# A minibinder against a bacterial gluconolactonase

The binder covered a broad surface of a bacterial gluconolactonase, made mostly of β-strands and the loops joining them. Exposed strand edges offered backbone hydrogen bonds, while the faces between them presented aromatic and aliphatic side chains mixed with polar ones. The structures and binding effects here are all model predictions, and experiments might show otherwise.

Target sequence, possibly a single domain of the enzyme: MQEKTYVYDILGEGKLSERRLFCEMGSDGMTLDKHGNLYLTGKGVHIFNRKGKKMYHIPIEEEWTSNVTFGGENNDVLFITASQSVYMLRTKVRGVK

Starting binder, 86 residues: MDDDESKFDIIKIRPQPGMSPKEKKKMPKMLLEALDAFENEETGEVRTKDRIFVQPPSSEERREKRRRMLRRQLELLRRMIRFLLS

This is the structural model for those sequences.
Amino acid sequence: MQEKTYVYDILGEGKLSERRLFCEMGSDGMTLDKHGNLYLTGKGVHIFNRKGKKMYHIPIEEEWTSNVTFGGENNDVLFITASQSVYMLRTKVRGVK
Amino acid sequence: MDDDESKFDIIKIRPQPGMSPKEKKKMPKMLLEALDAFENEETGEVRTKDRIFVQPPSSEERREKRRRMLRRQLELLRRMIRFLLS
Repeated sequence: MQEKTYVYDILGEGKLSERRLFCEMGSDGMTLDKHGNLYLTGKGVHIFNRKGKKMYHIPIEEEWTSNVTFGGENNDVLFITASQSVYMLRTKVRGVK
Repeated sequence: MDDDESKFDIIKIRPQPGMSPKEKKKMPKMLLEALDAFENEETGEVRTKDRIFVQPPSSEERREKRRRMLRRQLELLRRMIRFLLS
């Protein structure tokens, strides 16, 4: 499978940059934190910085993680679904609204 | 940015018979927060103030598959909540 994630920069006044490759991974679920790090689901959750470089991998027992999102009272809890399970962990960074 | 990736404090949310009173008290809030988070998730583009992320090709079939997946996730969370309230 050749899934990829691409990015546009928002240039202001309704304009976008050219689309460019962000990373060599696609996903069923995707979310962002306030630092612009991208969270993608696969086996576990893969986290990429603004430059598209992998920073972290959150291991999840199941072979396929279906979704990931931020929530909680302070938007600093990462909720993860995999098969019939739900996982959570608190993060030091908040998600994007 | 925190570079410490060696340890994640991951909690599996698993309502089941025989949970301790402490778990029973804590679990409903966790599930309600999860439900709220996924109900507010956008089904389209993922964006910040200065960037838009996409995973082409974005066909109507792929968008429909994602909507079905989200509905299943919400149903799961609601079923877990109903179990705890029963």

The binder's N-terminal loop ran along target V86 and M88, and its first helix lay over target F79. Its second strand paired with target Y6 and Y8, and its second helix crossed target D28, S66 and Q84. Each step made one replacement in the current lead, the best design up to that point.

## The N-terminal loop and the far end of the second helix

The first step was I11L. Binder I11 packed against target M88 and shared a backbone hydrogen bond with it. Predicted affinity following the replacement turned out lower, so the starting design stayed the current lead. Leucine kept both interactions, and the contacts therefore did not explain the loss. Isoleucine's β-branch may have better suited an extended backbone lying against a strand.

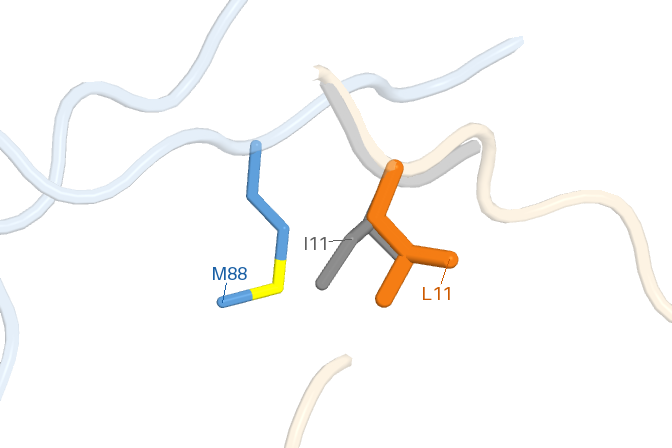
I11L beside target M88, with the old side chain in gray, the new one in orange and target residues in blue. In every panel, a dashed line is a polar contact in that particular model; some don't hold up in repeat predictions, and the text doesn't count them.

Next came D4R, near the binder's N-terminus, where the aspartate only grazed target Y56. The variant's computed affinity seemed about the same as that of the current lead, and it was not kept. Arginine found no lasting partner on the target. This position was probably too peripheral for even a charge reversal to matter.

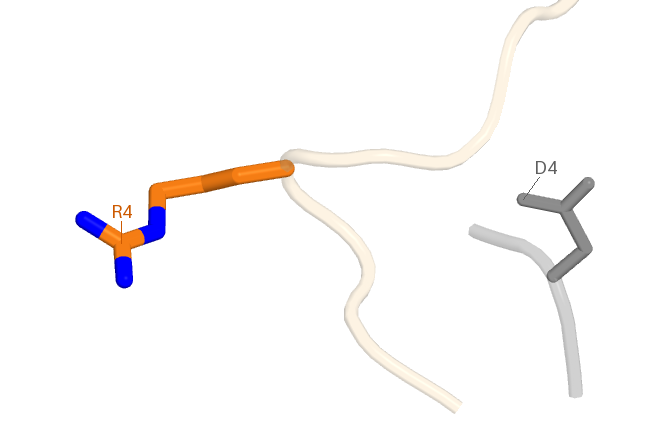
D4R, with the old binder laid onto the new pose and no target residue near enough to be drawn.

M80F altered the second helix, where binder M80 brushed target Q84 and V86. Relative to the current lead, predicted affinity decreased, and methionine stayed. The phenylalanine made no steady contact with the target. Binder L77 also lost its packing against target V86, although binder F38 picked up target V68. A rigid ring may have been harder to accommodate than a flexible methionine, disturbing the helix a turn away.

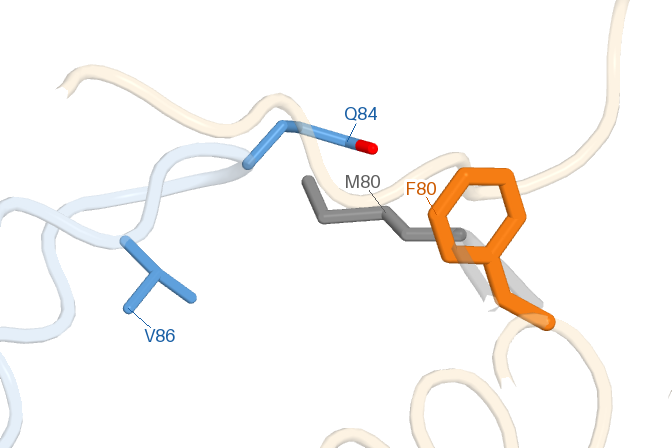
M80F with target Q84 and V86.

I13L returned to the N-terminal loop. Binder I13 formed a backbone hydrogen bond with target V86 and packed against both V86 and M88. In the model, the variant looked like a better binder, and it became the current lead. Leucine had the same partners, so the contacts alone gave no reason for the gain. Branching one carbon farther from the backbone may have fitted this hydrophobic patch more comfortably. The same exchange had been unfavorable at position 11, which suggested that local shape mattered more than overall hydrophobicity.

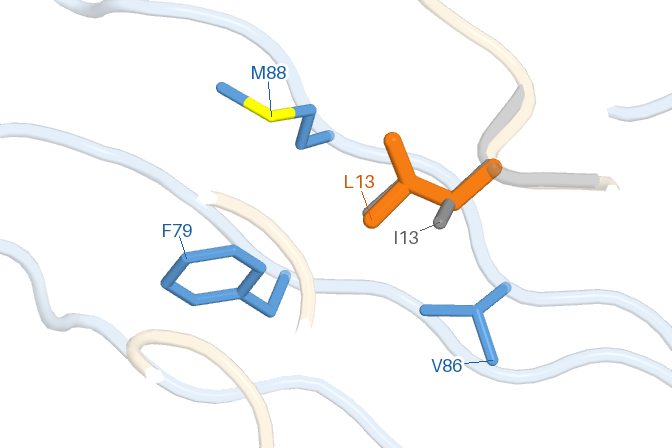
I13L among target F79, V86 and M88.

## The first helix over target F79

In the first helix, E33N shortened and neutralized a binder glutamate that rested on target F79. As I read the prediction, this was a non-event for binding, and the current lead stood. Asparagine still lay against F79 and also touched target G72. The contact apparently needed neither the negative charge nor the full length of glutamate.

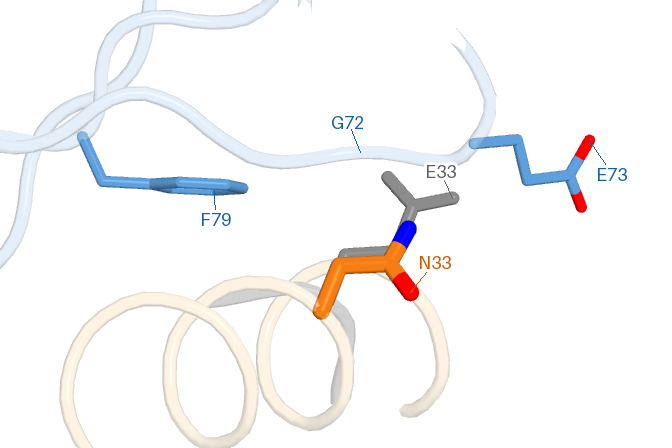
E33N near target G72, E73 and F79.

The neighboring replacement, A34L, enlarged a binder alanine that also packed against target F79. Computed affinity turned out lower, and the alanine was retained. Leucine still touched F79, but binder E33 and A37 both lost contact with that ring, and binder F8 left target H57. New packing appeared elsewhere, including binder M30 against F79, without making up the difference. The likely reading was that alanine let the helix lie close, whereas leucine propped it away.

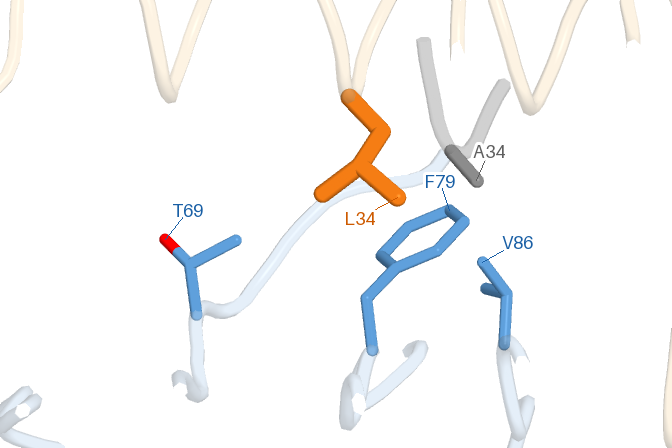
A34L with target T69, F79 and V86.

## Around the second strand and the second helix

D50E lengthened the acidic residue just before the binder's second strand. Binder D50 made a backbone hydrogen bond with target I10 and a salt bridge with target R50. The variant's predicted affinity appeared to match that of the current lead, which kept its aspartate. Glutamate preserved both interactions, though packing was lost between binder T48 and target L32 and between binder R51 and target R50. The long, flexible target arginine could presumably meet a carboxylate at either reach.

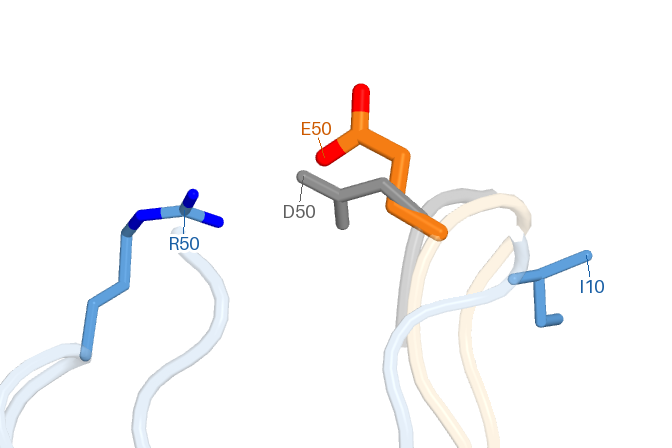
D50E beside target I10 and R50.

S58E fell in the loop leading to the second helix, where binder S58 had no consistent contact with the target. With the current lead as reference, modelled affinity increased, and S58E was carried forward alongside I13L. The glutamate made no steady contact either, and the only difference at the interface was that binder R51 no longer packed against target R50. Easing that encounter between positive charges might have helped, but D50E had removed the same contact with no predicted gain. The cause remained unclear and may have been an indirect effect on the loop.

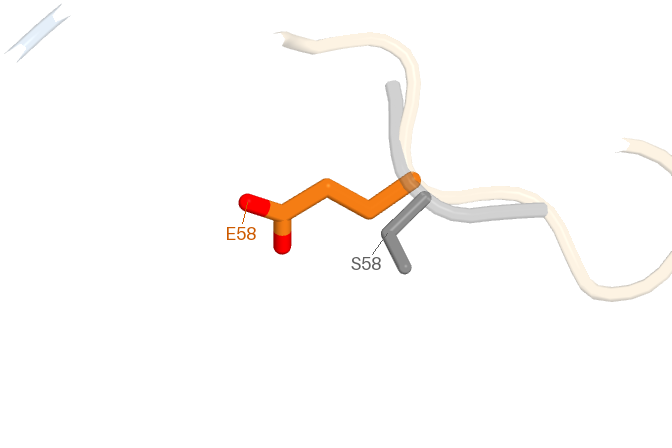
S58E, with no target residue close enough to be drawn.

Within the second helix, M69Q replaced a binder methionine lying against target D28, S66 and N67. The variant was predicted to be neither a better nor a worse binder than the current lead and was set aside. Glutamine only skimmed D28 and S66, and binder Q73 lost its hydrogen bond to target T81. Methionine packed against such polar neighbors probably contributed little, which would explain why loosening it was tolerated.

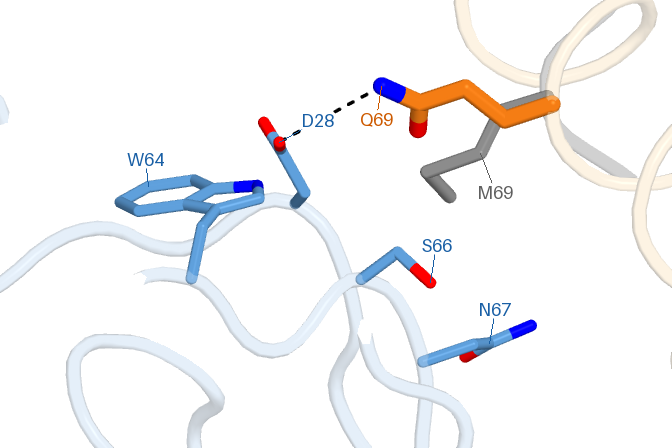
M69Q with target D28, W64, S66 and N67.

## The first helix and the loop along target Y87

F38M changed the first-helix residue whose ring spread across target N67, V68, T69, F79 and T81. To my eye, the prediction was a large loss for binding, and phenylalanine stayed. Methionine reached the same target residues, yet the binder shifted its pose. Binder F8 lost target L89, binder I10 lost target Y87, and the backbone hydrogen bond from binder I11 to target M88 disappeared. Binder R14 and Q16 made new contacts instead. A broad, rigid ring seemed to fix the binder's position in a way that a flexible hydrophobic chain could not.

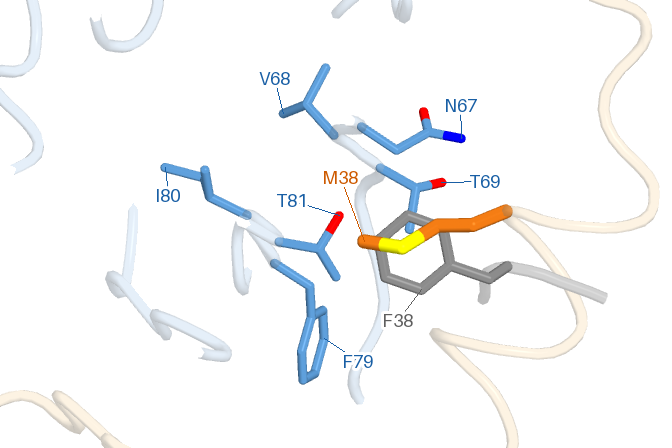
F38M against target N67, V68, T69, F79, I80 and T81.

E33Y revisited binder E33, which in the current lead touched target G72 and F79 and sat near the like charge of target E73. Predicted affinity came out essentially unchanged, so glutamate remained. Tyrosine packed against G72, E73 and F79, and binder I10 gained a contact with target P59. Both asparagine and tyrosine had now removed the charge without a predicted benefit. I inferred that any repulsion from E73 was weak and that this position had room for quite different side chains.

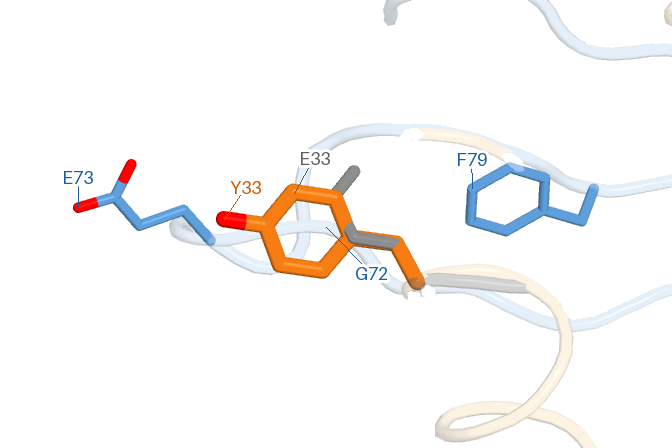
E33Y beside target G72, E73 and F79.

In the N-terminal loop, I10L exchanged a binder isoleucine packed against target I58 and Y87. The variant's modelled affinity seemed level with that of the current lead, and it was not adopted. Leucine held both contacts and added target I60, while binder K12 formed a salt bridge with target E62. Either isomer apparently filled this hydrophobic site adequately, and additional contacts did not necessarily mean tighter predicted binding.

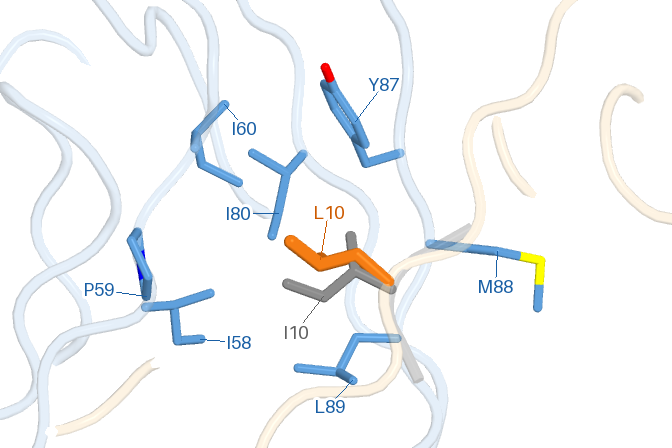
I10L among target I58, P59, I60, Y87 and L89.

F38T put a small, polar, β-branched residue in place of the binder ring covering target N67, V68, T69, F79 and T81. Against the current lead, computed affinity fell sharply, and the replacement was discarded. Threonine had no steady hold on the target. The second helix loosened too: binder M69 left target D28, and binder Q73 lost its hydrogen bond to target S66 and its packing on N67. Binder R66 gained a hydrogen bond to that asparagine, and binder I10 reached target I60. Together with F38M, this suggested that the site needed the size and flat shape of the ring, which also supported neighboring parts of the interface.

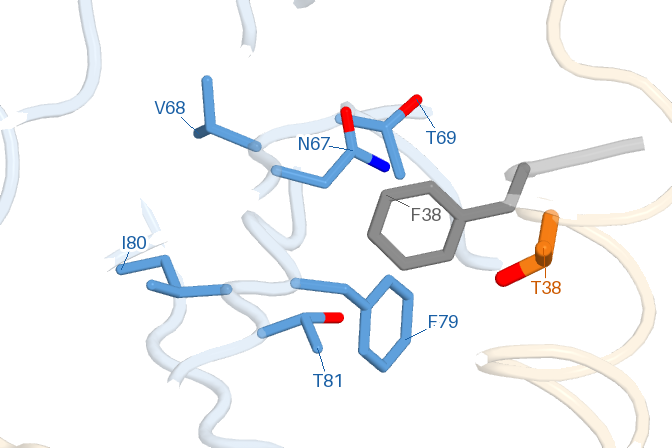
F38T with target N67, V68, T69, F79, I80 and T81.

## Along target Q84 to Y87

L76N introduced an amide into the second helix, where binder L76 packed against target Q84. The variant looked no better and no worse than the current lead in the prediction, and leucine was kept. Asparagine maintained the packing and added a hydrogen bond to the backbone of Q84. That bond may simply have offset the lost hydrophobic surface and the cost of removing water from an amide.

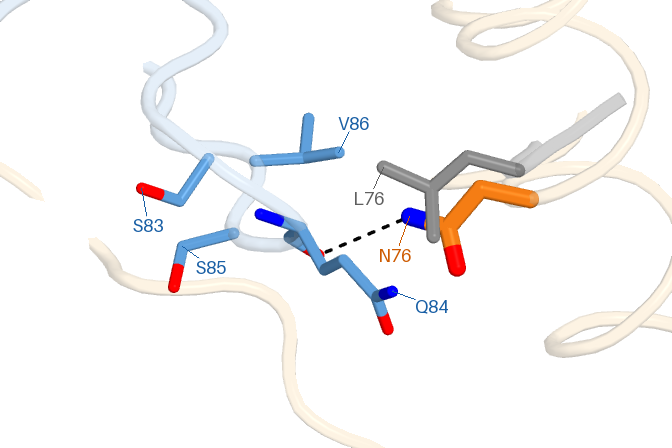
L76N beside target S83, Q84, S85 and V86.

K12M removed the charge from a binder lysine that lay against target Y87 in the current lead. I read the computed outcome as a large loss for binding, so lysine stayed. Methionine packed against target S85 instead and made a backbone hydrogen bond with target V86. Farther away, binder E33 lost target G72 and F79, binder V46 lost target T31, and binder E58 came near the like charge of target E3. Lysine's positive charge may have suited this region, since it had paired with target E61 in the starting design and with E62 in the I10L variant. The current lead showed neither salt bridge, however, so that explanation was tentative.

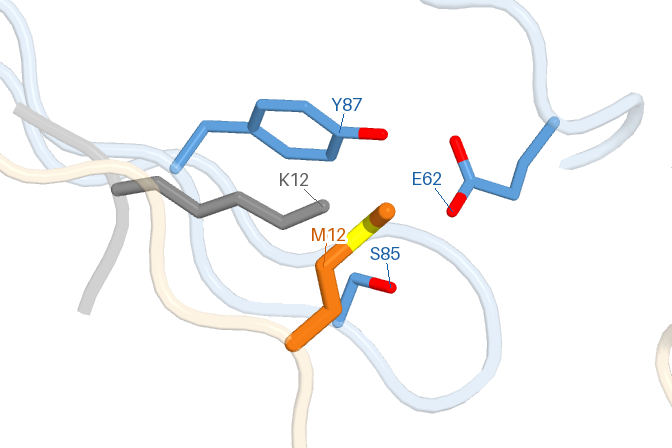
K12M near target E62, S85 and Y87, with the old binder laid onto the new pose.

## The loop after the first helix

E41K reversed the charge of a binder glutamate that hydrogen-bonded to target N67. Predicted affinity following the replacement turned out higher, and the variant became the current lead. Lysine hydrogen-bonded to the backbone of target M30 and V68 while packing against target N67 and T69. Its long chain could lie along the surface and deliver an ammonium group to backbone carbonyls, which a carboxylate cannot donate hydrogen bonds to. That combination probably accounted for the gain.

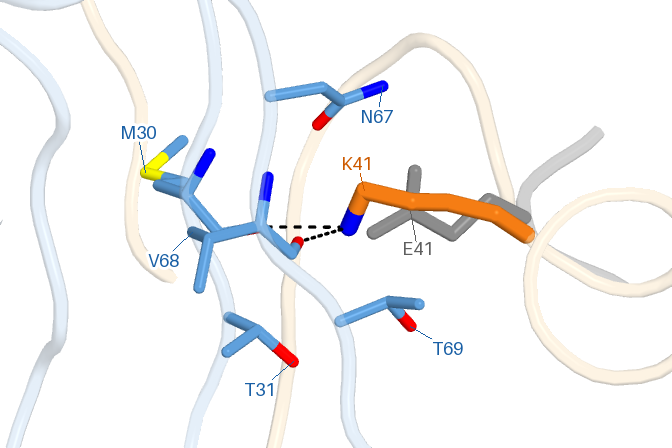
E41K with target M30, T31, N67, V68 and T69.

## The interface as a whole

The best design carried I13L+S58E+E41K. It was predicted to bind far better than the starting design, and its interface was modelled with confidence.

Final binder: MDDDESKFDIIKLRPQPGMSPKEKKKMPKMLLEALDAFENKETGEVRTKDRIFVQPPESEERREKRRRMLRRQLELLRRMIRFLLS

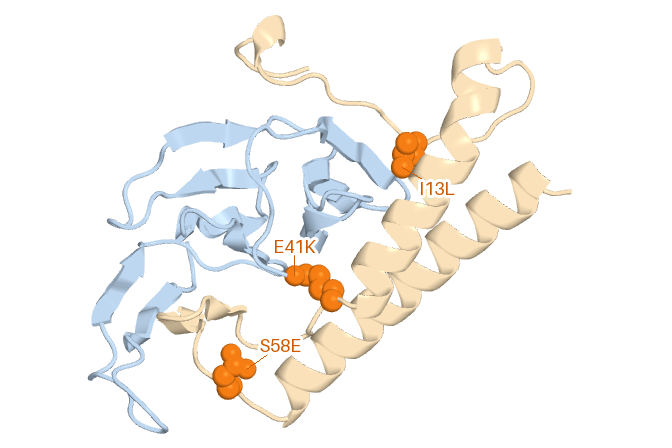
The whole final complex, with the target in pale blue, the binder in pale orange and the side chains that differ from the start as orange spheres.

The predictions favored a binder that held the target's strand edges through its backbone and covered the adjoining faces with well-fitted side chains. On one side, binder I11 and L13 hydrogen-bonded to target M88 and V86. On the other, binder D50, I52 and V54 paired with target I10, Y8 and Y6. Binder F53 packed among target V7, F22, L32 and L38, and binder Q55 hydrogen-bonded to target T5 and S27. The side chains from 52 to 55 were never varied, so their importance rested on the modelled structure alone.

Among the binder positions tested, the strongest predicted preferences were for phenylalanine at 38, over the target patch around T69, F79 and T81, and for lysine at 12, beside target Y87. The model also favored a small alanine at 34, isoleucine at 11, leucine at 13 and a lysine at 41 that could reach the target backbone. Glutamate at 58 was favored for reasons the contacts did not reveal. Positions 4, 10, 33, 50, 69 and 76 tolerated the replacements tried without a predicted gain. The predictions argued against giving up the ring at 38, trading the lysine at 12 for methionine, or adding bulk at 34 or 80, where the helices met the target.